# Antibody substitutions at the surface of a plant (6-4) photolyase

The surface covered by this antibody Fv is a patch of strand residues, many aromatic or aliphatic, bordered by charged helices and loops. It belongs to the photolyase/cryptochrome alpha/beta domain of Arabidopsis thaliana (6-4) DNA photolyase.

Target sequence: SGSLIWFRKGLRVHDNPALEYASKGSEFMYPVFVIDPHYMESDPSAFSPGSSRAGVNRIRFLLESLKDLDSSLKKLGSRLLVFKGEPGEVLVRCLQEWKVKRLCFEYDTDPYYQALDVKVKDYASSTGVEVFSPVSHTL

Starting design: VH: EVQLVESGAEVKKPGSSVKVSCKASGYTFTSYFMHWVRQAPGQGLEWMGGIIPVDGNTYYAQKFQGRVTITADESTSTAYMELSSLRSEDTAVYYCARVPPFGTFPFDVWGQGTTVTVSS VL: QSALTQPASVSGSLGQSVTISCTGTSSSKFIIMYFSWYQQHPGKAPNLMIYEDDRSSGVSNRFSGSKSGNTASLTISGLQAEDEADYYCSSLDSIIRFVFGGGTKLTVL

The predicted pose of the binder on its target:
């Protein structure tokens, strides 16, 4: 069966317990990142939205980080799938369409991700998808 | 030397069914997805559907839903595509094609194609 | 009609460059389209040439792929006679479904 590994902030292949669990526990793995344009445009977080120049640099940094992550996954025989849209809707669609049995992502205290986690965990619970959401070691 | 070898050409009457086989070699059969693509004479490529051999999950193009059945046999490393209720417009070359499992979706290896002719 | 639009034909002279476009009209607003390109000579099976900007093993560096938004481009430089073939783009039209463009016949003059 397959696993979906949902990348959020830990855009790395090393020291990633969620990725390790996904890769060892299943025959297929779908590495996914979701760009939420509304979250990026509203940017209420520590990204300091006081300057449009800062906003543009933050988006460029994200895209470069995603490219680096994709390159790392390619060395492991995989690729990063980048989607655009509301992450809860995208994740549920991916779980439905790929019929995966496991969803893996690093636990995050950011209220934005906490709210998304509830939506995705509710779907997973109702459909028998196992969730593994370990705490990040990079605090 | 990854290879996909398809079964031989078929001539069929309208209303009948055809089952094309695709035998895989040179790789671990269950580590890849198998898809079917057809091409009518002088026409383009048309995706029909695919299967994940290890768990048997199938996905079909809406146009073929209800007429196509895709299966896989792990013990012989062979995928099958069966198309029922054949019509003259089903005359085409039918290809099997392999898709990598890890988040990439190119059709990286193709069978040689099976010509199916539907004539009254 | 296909969710991927290609010109029906393109032509170029030996040694020139040509570009074949492939524009997606996505059925899902959630998908960032990933494109692949296939070459098909008459009577032969298609061959994978490029996935996004990565060439398949054994493919000449005269072939390159690029993308801007939902439009992918296949560029063939230094045209040779053997480049005359049909070219197809492909992508996901949803999370799990594949689609092909209508194909482009390349004529080398």
């Amino acid at each position: 069966s397959g696993s979906l590994i949902w990348f959020r902030k830990g855009l790395r292949v090393h020291d990633n317990p969620a990725l390790e669990y996904a890769s060892k526990g299943s025959e297929f793995m779908y590495p996914v990142f979701v760009i939420d344009p509304h979250y990026m445009e509203s940017d209420p977080s520590a990204f300091s939205p006081g300057s449009s120049r800062a906003g543009v640099n933050r988006i460029r940094f994200l895209l470069e980080s995603l490219k680096d992550l994709d390159s790392s996954l390619k060395k492991l025989g995989s690729r990063l799938l980048v989607f655009k849209g509301e992450p809860g809707e995208v994740l549920v669609r991916c779980l439905q369409e790929w019929k995966v049995k496991r969803l893996c992502f690093e636990y995050d205290t950011d209220p934005y991700y906490q709210a998304l986690d509830v939506k995705v965990k509710d779907y997973a619970s109702s459909t028998g998808v196992e969730v593994f959401s370990p705490v990040s070691h990079t605090l | 030397e990854v290879q996909l070898v398809e079964s031989g050409a078929e001539v069929k009457k309208p209303g009948s069914s055809v089952k094309v086989s695709c035998k895989a070699s040179g790789y671990t059969f269950t580590s890849y997805f198998m898809h079917w693509v057809r091409q009518a004479p002088g026409q383009g490529l048309e995706w029909m559907g695919g299967i994940i051999p290890v768990d048997g999950n199938t996905y079909y193009a809406q146009k073929f839903q209800g007429r196509v059945t895709i299966t896989a046999d792990e013990s012989t490393s062979t995928a099958y595509m069966e198309l029922s209720s054949l019509r003259s417009e089903d005359t085409a070359v039918y290809y099997c094609a392999r898709v990598p499992p890890f988040g990439t979706f190119p059709f990286d290896v193709w069978g040689q194609g099976t010509t199916v002719t539907v004539s009254s | 009609q296909s969710a991927l639009t290609q010109p029906a034909s393109v032509s170029g002279s030996l040694g020139q460059s040509v570009t074949i476009s492939c524009t997606g009209t996505s059925s899902s607003k959630f998908i960032i389209m990933y494109f692949s390109w296939y070459q098909q000579h008459p009577g032969k099976a298609p061959n994978l040439m490029i996935y996004e900007d990565d060439r398949s093993s054994g493919v000449s560096n005269r072939f390159s792929g690029s993308k801007s938004g939902n439009t992918a481009s296949l560029t063939i430089s230094g045209l040779q006679a053997e480049d005359e073939a049909d070219y197809y783009c492909s992508s996901l039209d949803s999370i799990i479904r594949f689609v092909f463009g209508g194909g482009t016949k390349l004529t080398v003059l």

Antibody residues are marked HC (heavy chain) or LC (light chain) and numbered sequentially along each chain; unmarked residues are the target's. Each mutant is built on and compared with the working design, the best so far. All structures and binding effects are computed estimates that await experimental testing.

## 1. CDR-H3, L1 and L3

The first mutant combines HC G103L/T104R with LC K29D/I96F. Initially, HC Thr104 packs against Arg79 and LC Ile96 against Glu97, while the other two graze the target. The mutant is predicted to bind comparably to the starting design, which stays.

In a shifted pose, LC Asp29 forms a salt bridge with Arg93, and LC Phe96 meets Tyr30 and Trp98. These gains may be offset because HC Arg104 lies near the like-charged Arg79 and LC Asp54 loses its bridge to Lys74.

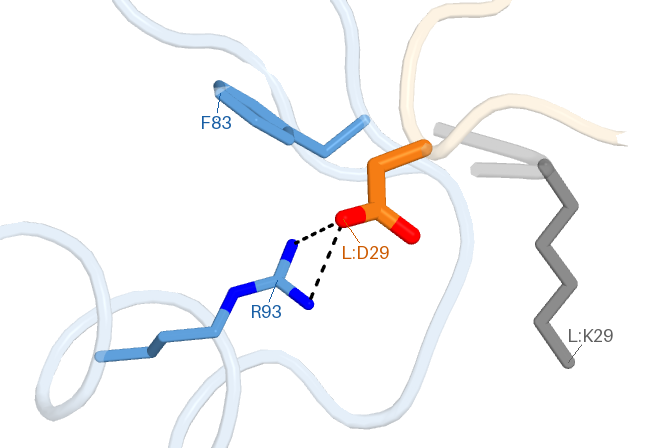
LC K29D near Phe83 and Arg93 (blue), with the old side chain (gray) overlaid on the pose of the new one (orange). Here and below, any dashes link polar atoms that lie close in one sampled model; the description keeps to bonds found in a majority of the models.

## 2. CDR-H3 and L1

HC T104N and LC F30W replace residues resting on Arg79 and Val90, respectively. Of the two designs, the better predicted binder is the mutant, by a slight margin, and it becomes the working design.

LC Trp30 spans Val90 and Arg93 and makes a backbone hydrogen bond with Lys84, while HC Asn104 hardly engages the target. The broader ring may help, but the substitutions are not separated here.

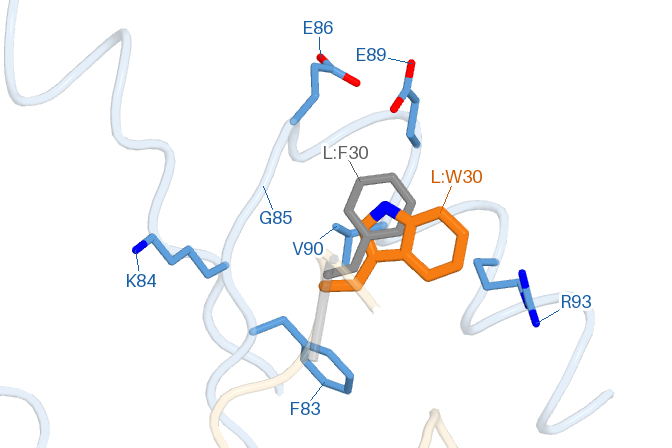
LC F30W beside Lys84, Val90 and Arg93.

## 3. CDR-H3 and L1

HC V99T/F102S/N104R accompanies LC W30F. HC Phe102 lies against Tyr30 and Leu81, and LC Trp30 against Val90 and Arg93; the other two make little or no contact. Checked computationally, the mutant looks like an even trade and is set aside.

HC Ser102 meets Ser78, and LC Phe30 retains the tryptophan's partners. HC Arg104 bridges to Asp70 but approaches Lys74, so attraction and repulsion may cancel.

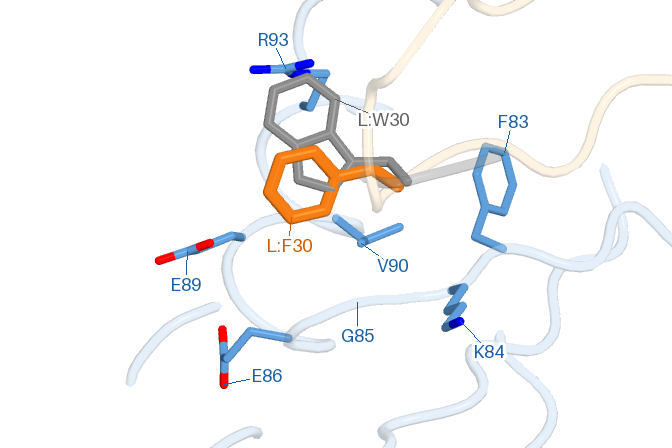
LC W30F beside Gly85, Glu89, Val90 and Arg93.

## 4. CDR-H3 and L1

HC N104S alters a residue skimming the Gly77–Arg79 loop, and LC W30F shrinks the ring on Val90 and Arg93. On balance, predicted binding looks unchanged, and the working design stands.

HC Ser104 touches Leu81, and LC Phe30 covers Phe83 and Val90. Either aromatic residue seems able to occupy this nonpolar patch.

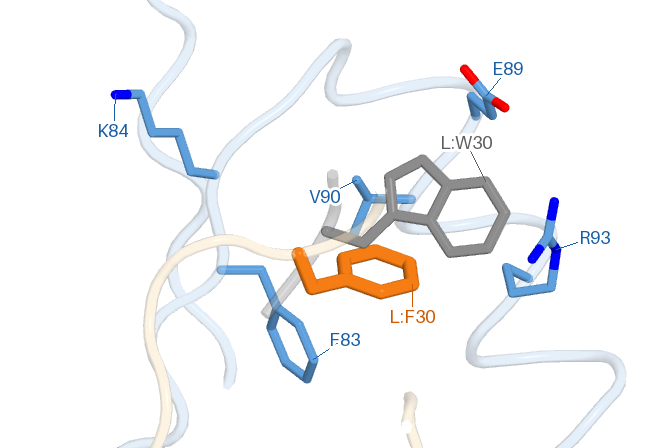
LC W30F near Phe83 and Val90.

## 5. CDR-H3 and L1

HC F102S removes the ring contacting Tyr30 and Leu81, while LC K29F replaces a lysine that brushes Lys84 and Gly85. The mutant is modelled as comparable to the working design and is not retained.

The pose shifts, and LC Phe29 settles on Phe83, Val90 and Arg93, bonding to the Lys84 backbone. LC Trp30 gives up Val90 and Lys84, suggesting that one aromatic residue merely takes over from its neighbour.

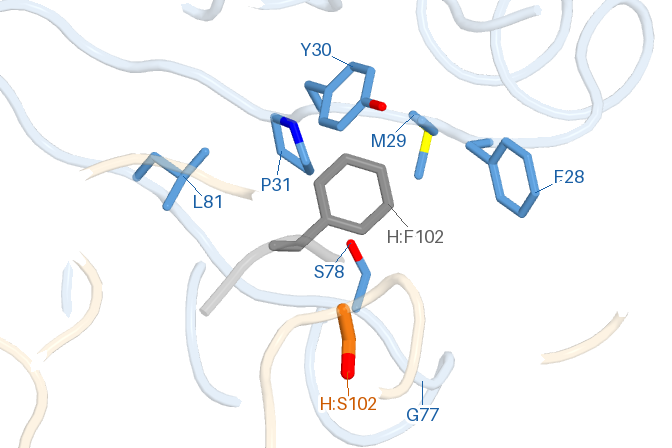
HC F102S near Tyr30, Ser78 and Leu81.

## 6. CDR-L1 and L3

LC K29F/I96F places rings at positions only lightly touching Lys84 and Glu97, respectively. Between mutant and working design, neither is the better predicted binder, so nothing is carried forward.

LC Phe29 reaches Val90, and LC Phe96 lies among Phe83, Cys94, Glu97 and Trp98. However, the pose moves and HC Val54 and HC Pro101 leave Phe28, so light-chain packing may come at the heavy chain's expense.

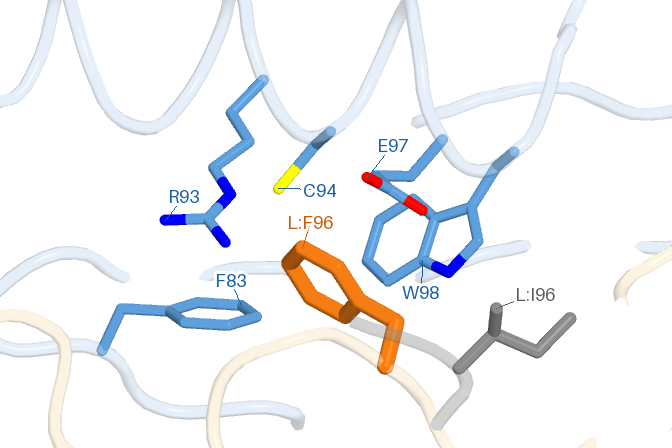
LC I96F beside Phe83, Cys94, Glu97 and Trp98.

## 7. CDR-H1, H3 and L1

HC T30W/P101I/N104R is combined with LC Y34V. HC Pro101 rests on Phe28, and LC Tyr34 hydrogen-bonds to the backbone of Leu80 and Val82; the other two are peripheral. In computation, this looks like a large downgrade, and it is discarded.

No reliable pose emerges, so contacts cannot explain the loss. Valine cannot reproduce tyrosine's side-chain hydrogen bonds, and removing proline may loosen CDR-H3, but neither cause is isolated.

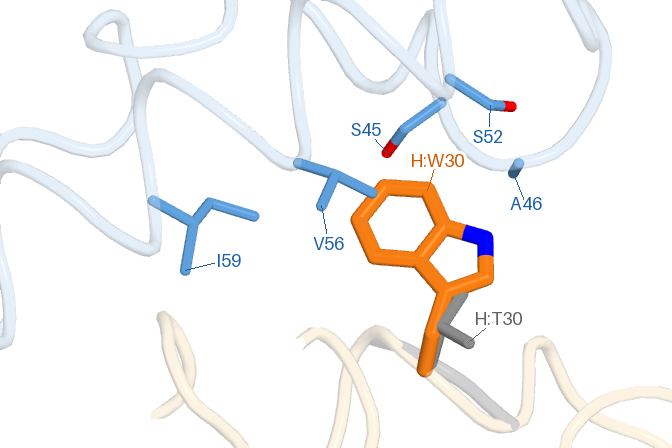
HC T30W, with the old binder overlaid on the new pose and target Ser45, Ala46, Ser52, Val56 and Ile59 drawn.

## 8. CDR-H3 and L1

HC G103Q replaces a glycine grazing Arg79, and LC Y34R the tyrosine bonded to Leu80 and Val82. All told, the prediction looks like a draw, leaving the working design in place.

HC Gln103 contacts Gly77 and Ser78. LC Arg34 preserves the Leu80 bond and bridges to Asp70, although repulsion from Arg79 may consume the benefit.

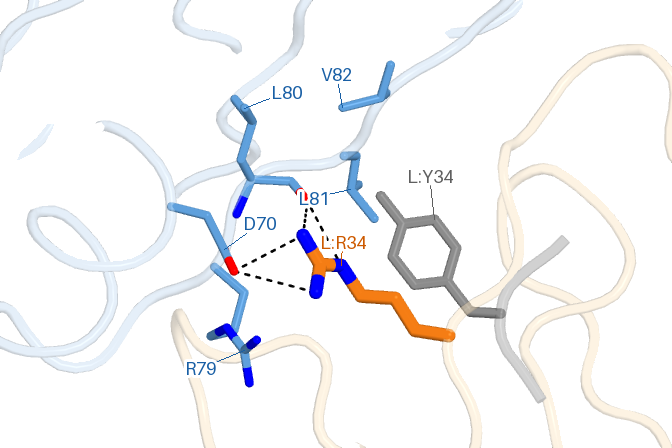
LC Y34R near Asp70, Arg79, Leu80 and Val82.

## 9. CDR-H3

HC F102S alone removes the ring from Tyr30 and Leu81. The mutant is expected to bind about as well as the working design and is not adopted.

HC Ser102 contacts Ser78 and makes a backbone hydrogen bond to Arg79, and its neighbours add bonds to the same loop. Polar contacts plausibly compensate for the lost packing.

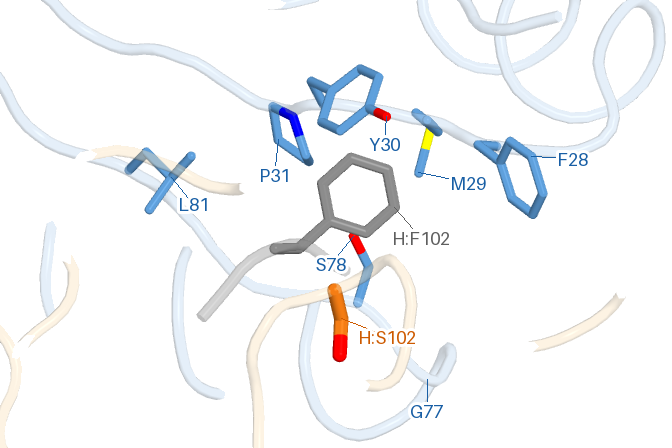
HC F102S beside Tyr30, Gly77, Ser78 and Leu81.

## 10. CDR-L1

LC W30F alone replaces the tryptophan contacting Lys84, Val90 and Arg93. Of the two designs, neither is predicted to bind better, and tryptophan stays.

LC Phe30 covers Phe83, Val90 and Arg93 without the Lys84 bond. The slight gain in mutant 2 therefore cannot confidently be assigned to the larger ring.

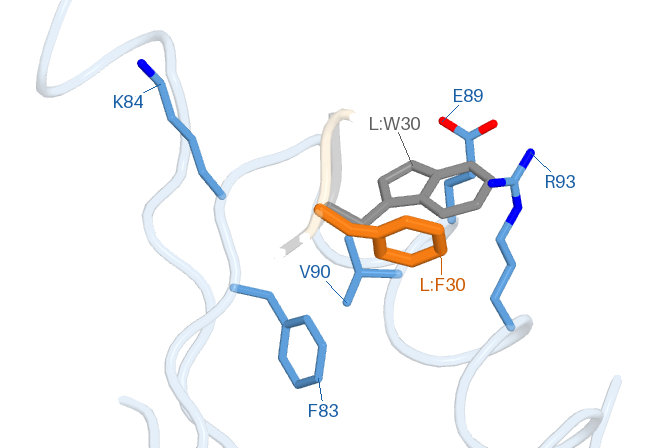
LC W30F among Phe83, Lys84, Val90 and Arg93.

## 11. CDR-H2 and H3

HC N57F/F102V changes an asparagine lying against Lys99 and the phenylalanine on Tyr30 and Leu81. Evaluated computationally, the pair looks like a downgrade and is dropped.

The pose is too uncertain to interpret. Since serine is tolerated at HC 102, ring loss alone is an unlikely cause; valine's branching or added bulk near Lys99 could be responsible.

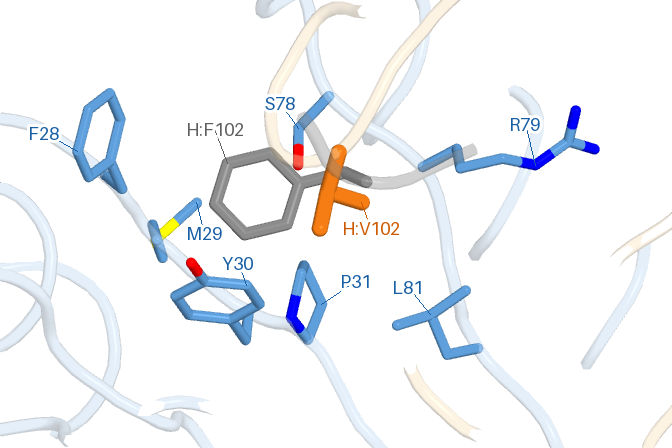
HC F102V with Tyr30, Ser78 and Leu81.

## 12. CDR-L1 and L3

In LC S28D/K29F/M33Q/I95P, the outgoing isoleucine contacts Phe83, Glu97 and Trp98, the lysine skims Lys84 and Gly85, and the others lack stable partners. The mutant looks like an improvement in predicted binding and becomes the working design.

LC Phe29 covers Phe83 and Arg93 and takes over the Lys84 backbone bond. LC Pro95 contacts Glu97 and Trp98, with a backbone hydrogen bond to the latter. Because LC K29F brings no gain in mutants 5 and 6, the accompanying substitutions probably matter, perhaps through proline stiffening CDR-L3.

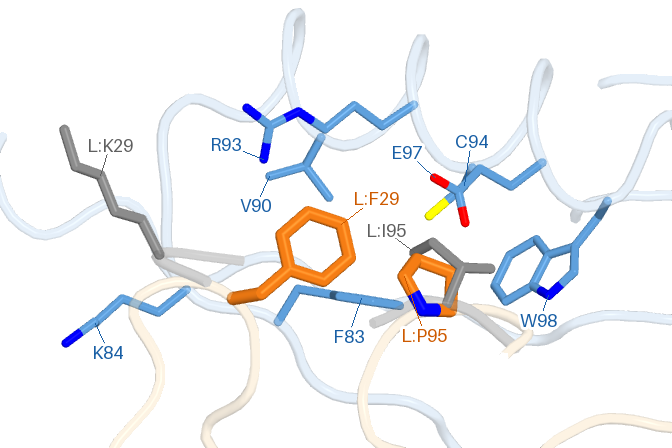
LC K29F/I95P near Phe83, Arg93, Glu97 and Trp98.

## 13. CDR-H3, L1 and L3

HC F102G/F105H is joined by LC F29P/I96L. In that order, the old residues contact Glu27–Met29, Gly77–Arg79, Phe83 and Arg93, and Glu97 and Trp98. The mutant is a weaker predicted binder than the working design and is rejected.

The pose shifts, and of the four only LC Leu96 remains well engaged, on Trp98. Proline also lacks an amide hydrogen, and its position loses the Lys84 bond. Losing three aromatic contacts together is a likely cause.

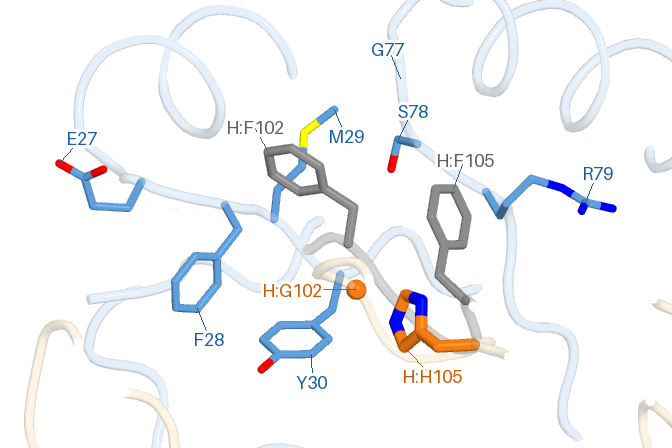
HC F102G/F105H beside Glu27–Met29 and Gly77–Arg79.

## 14. CDR-H3 and L3

HC N104W enlarges a residue just reaching Leu81, while LC I96V trims one touching Glu97 and Trp98. Neither the mutant nor the working design leads in computed binding, so the latter remains.

HC Trp104 reaches Tyr30, but LC Val96 keeps only Trp98, and HC Val54 leaves Phe28. Contact appears redistributed without net benefit.

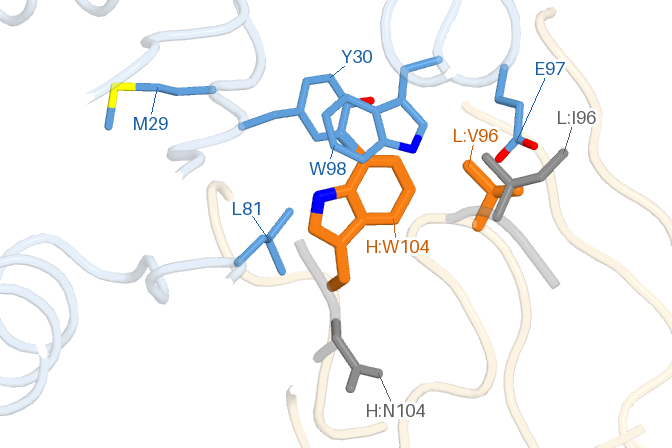
HC N104W and LC I96V near Tyr30, Leu81, Glu97 and Trp98.

## 15. CDR-L3

LC L92P/I96F replaces a leucine with no persistent contact and the isoleucine on Glu97 and Trp98. As modelled, this looks like an upgrade, and both substitutions are carried forward.

LC Phe96 joins the rings of Tyr30 and Trp98, whereas LC Pro92 stays off the target. LC I96F also occurs in the neutral mutants 1 and 6, so any benefit may depend on a loop shaped by the nearby prolines.

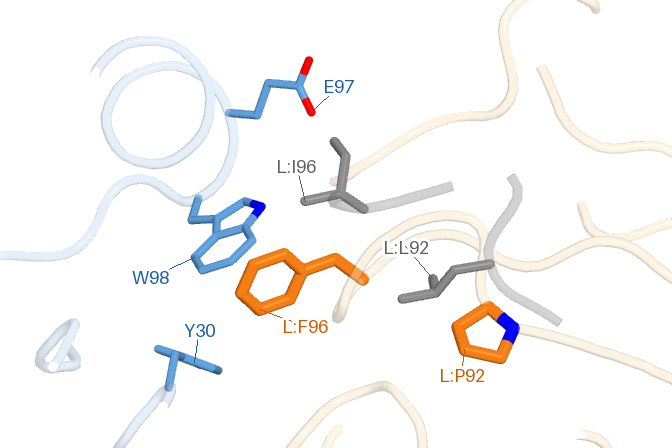
LC L92P/I96F with Tyr30, Glu97 and Trp98.

## 16. CDR-H3

HC F102S returns, with the phenylalanine now resting on Tyr30 and Ser78. The mutant looks like a slight improvement in predicted binding and is adopted.

HC Ser102 keeps Ser78, and HC Val54 regains Glu27. The same substitution is neutral in mutant 9; perhaps the ring is redundant now that LC Phe96 covers Tyr30.

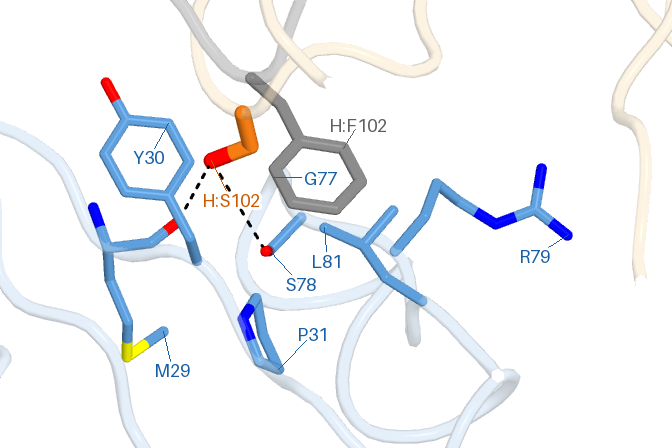
HC F102S near Tyr30, Ser78 and Arg79.

## What the target favors

Mutant 16 is the best design overall, predicted to bind far better than the start, with a moderately confident interface. It carries HC F102S/T104N and LC S28D/K29F/F30W/M33Q/L92P/I95P/I96F.

Final design: VH: EVQLVESGAEVKKPGSSVKVSCKASGYTFTSYFMHWVRQAPGQGLEWMGGIIPVDGNTYYAQKFQGRVTITADESTSTAYMELSSLRSEDTAVYYCARVPPSGNFPFDVWGQGTTVTVSS VL: QSALTQPASVSGSLGQSVTISCTGTSSDFWIIQYFSWYQQHPGKAPNLMIYEDDRSSGVSNRFSGSKSGNTASLTISGLQAEDEADYYCSSPDSPFRFVFGGGTKLTVL

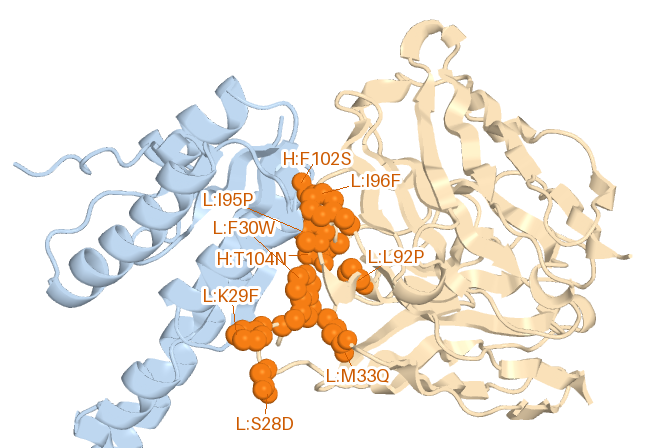
The final complex, with the target pale blue, the binder pale orange and side chains differing from the start as orange spheres.

The predictions favor nonpolar coverage of the central patch: aromatic residues at LC 29 and 30 over Leu81, Phe83 and Val90, LC Ile31 along Val82–Lys84, and LC Phe96 against Tyr30 and Trp98, accompanied by prolines at LC 92 and 95. The light-chain gains arise in combination and may not transfer singly. HC Phe33, Ile52, Val54 and Pro101 supply further nonpolar packing around the target's Phe28.

Polar groups suit the rim. LC Tyr34 bonds to the Leu80 backbone, LC Asp54 pairs with Lys74, and HC Asn57 and HC Tyr59 lie against Lys99. Along the Gly77–Arg79 loop, HC Phe105 provides packing, serine suffices at HC 102, and HC 104 accepts varied side chains.

Arginines added near Lys74 and Arg79 bring no predicted advantage in the combinations tried. The predictions disfavor removing several aromatic contacts at once, pairing HC N57F with HC F102V, and the combination that replaces both HC Pro101 and LC Tyr34 with branched aliphatic residues.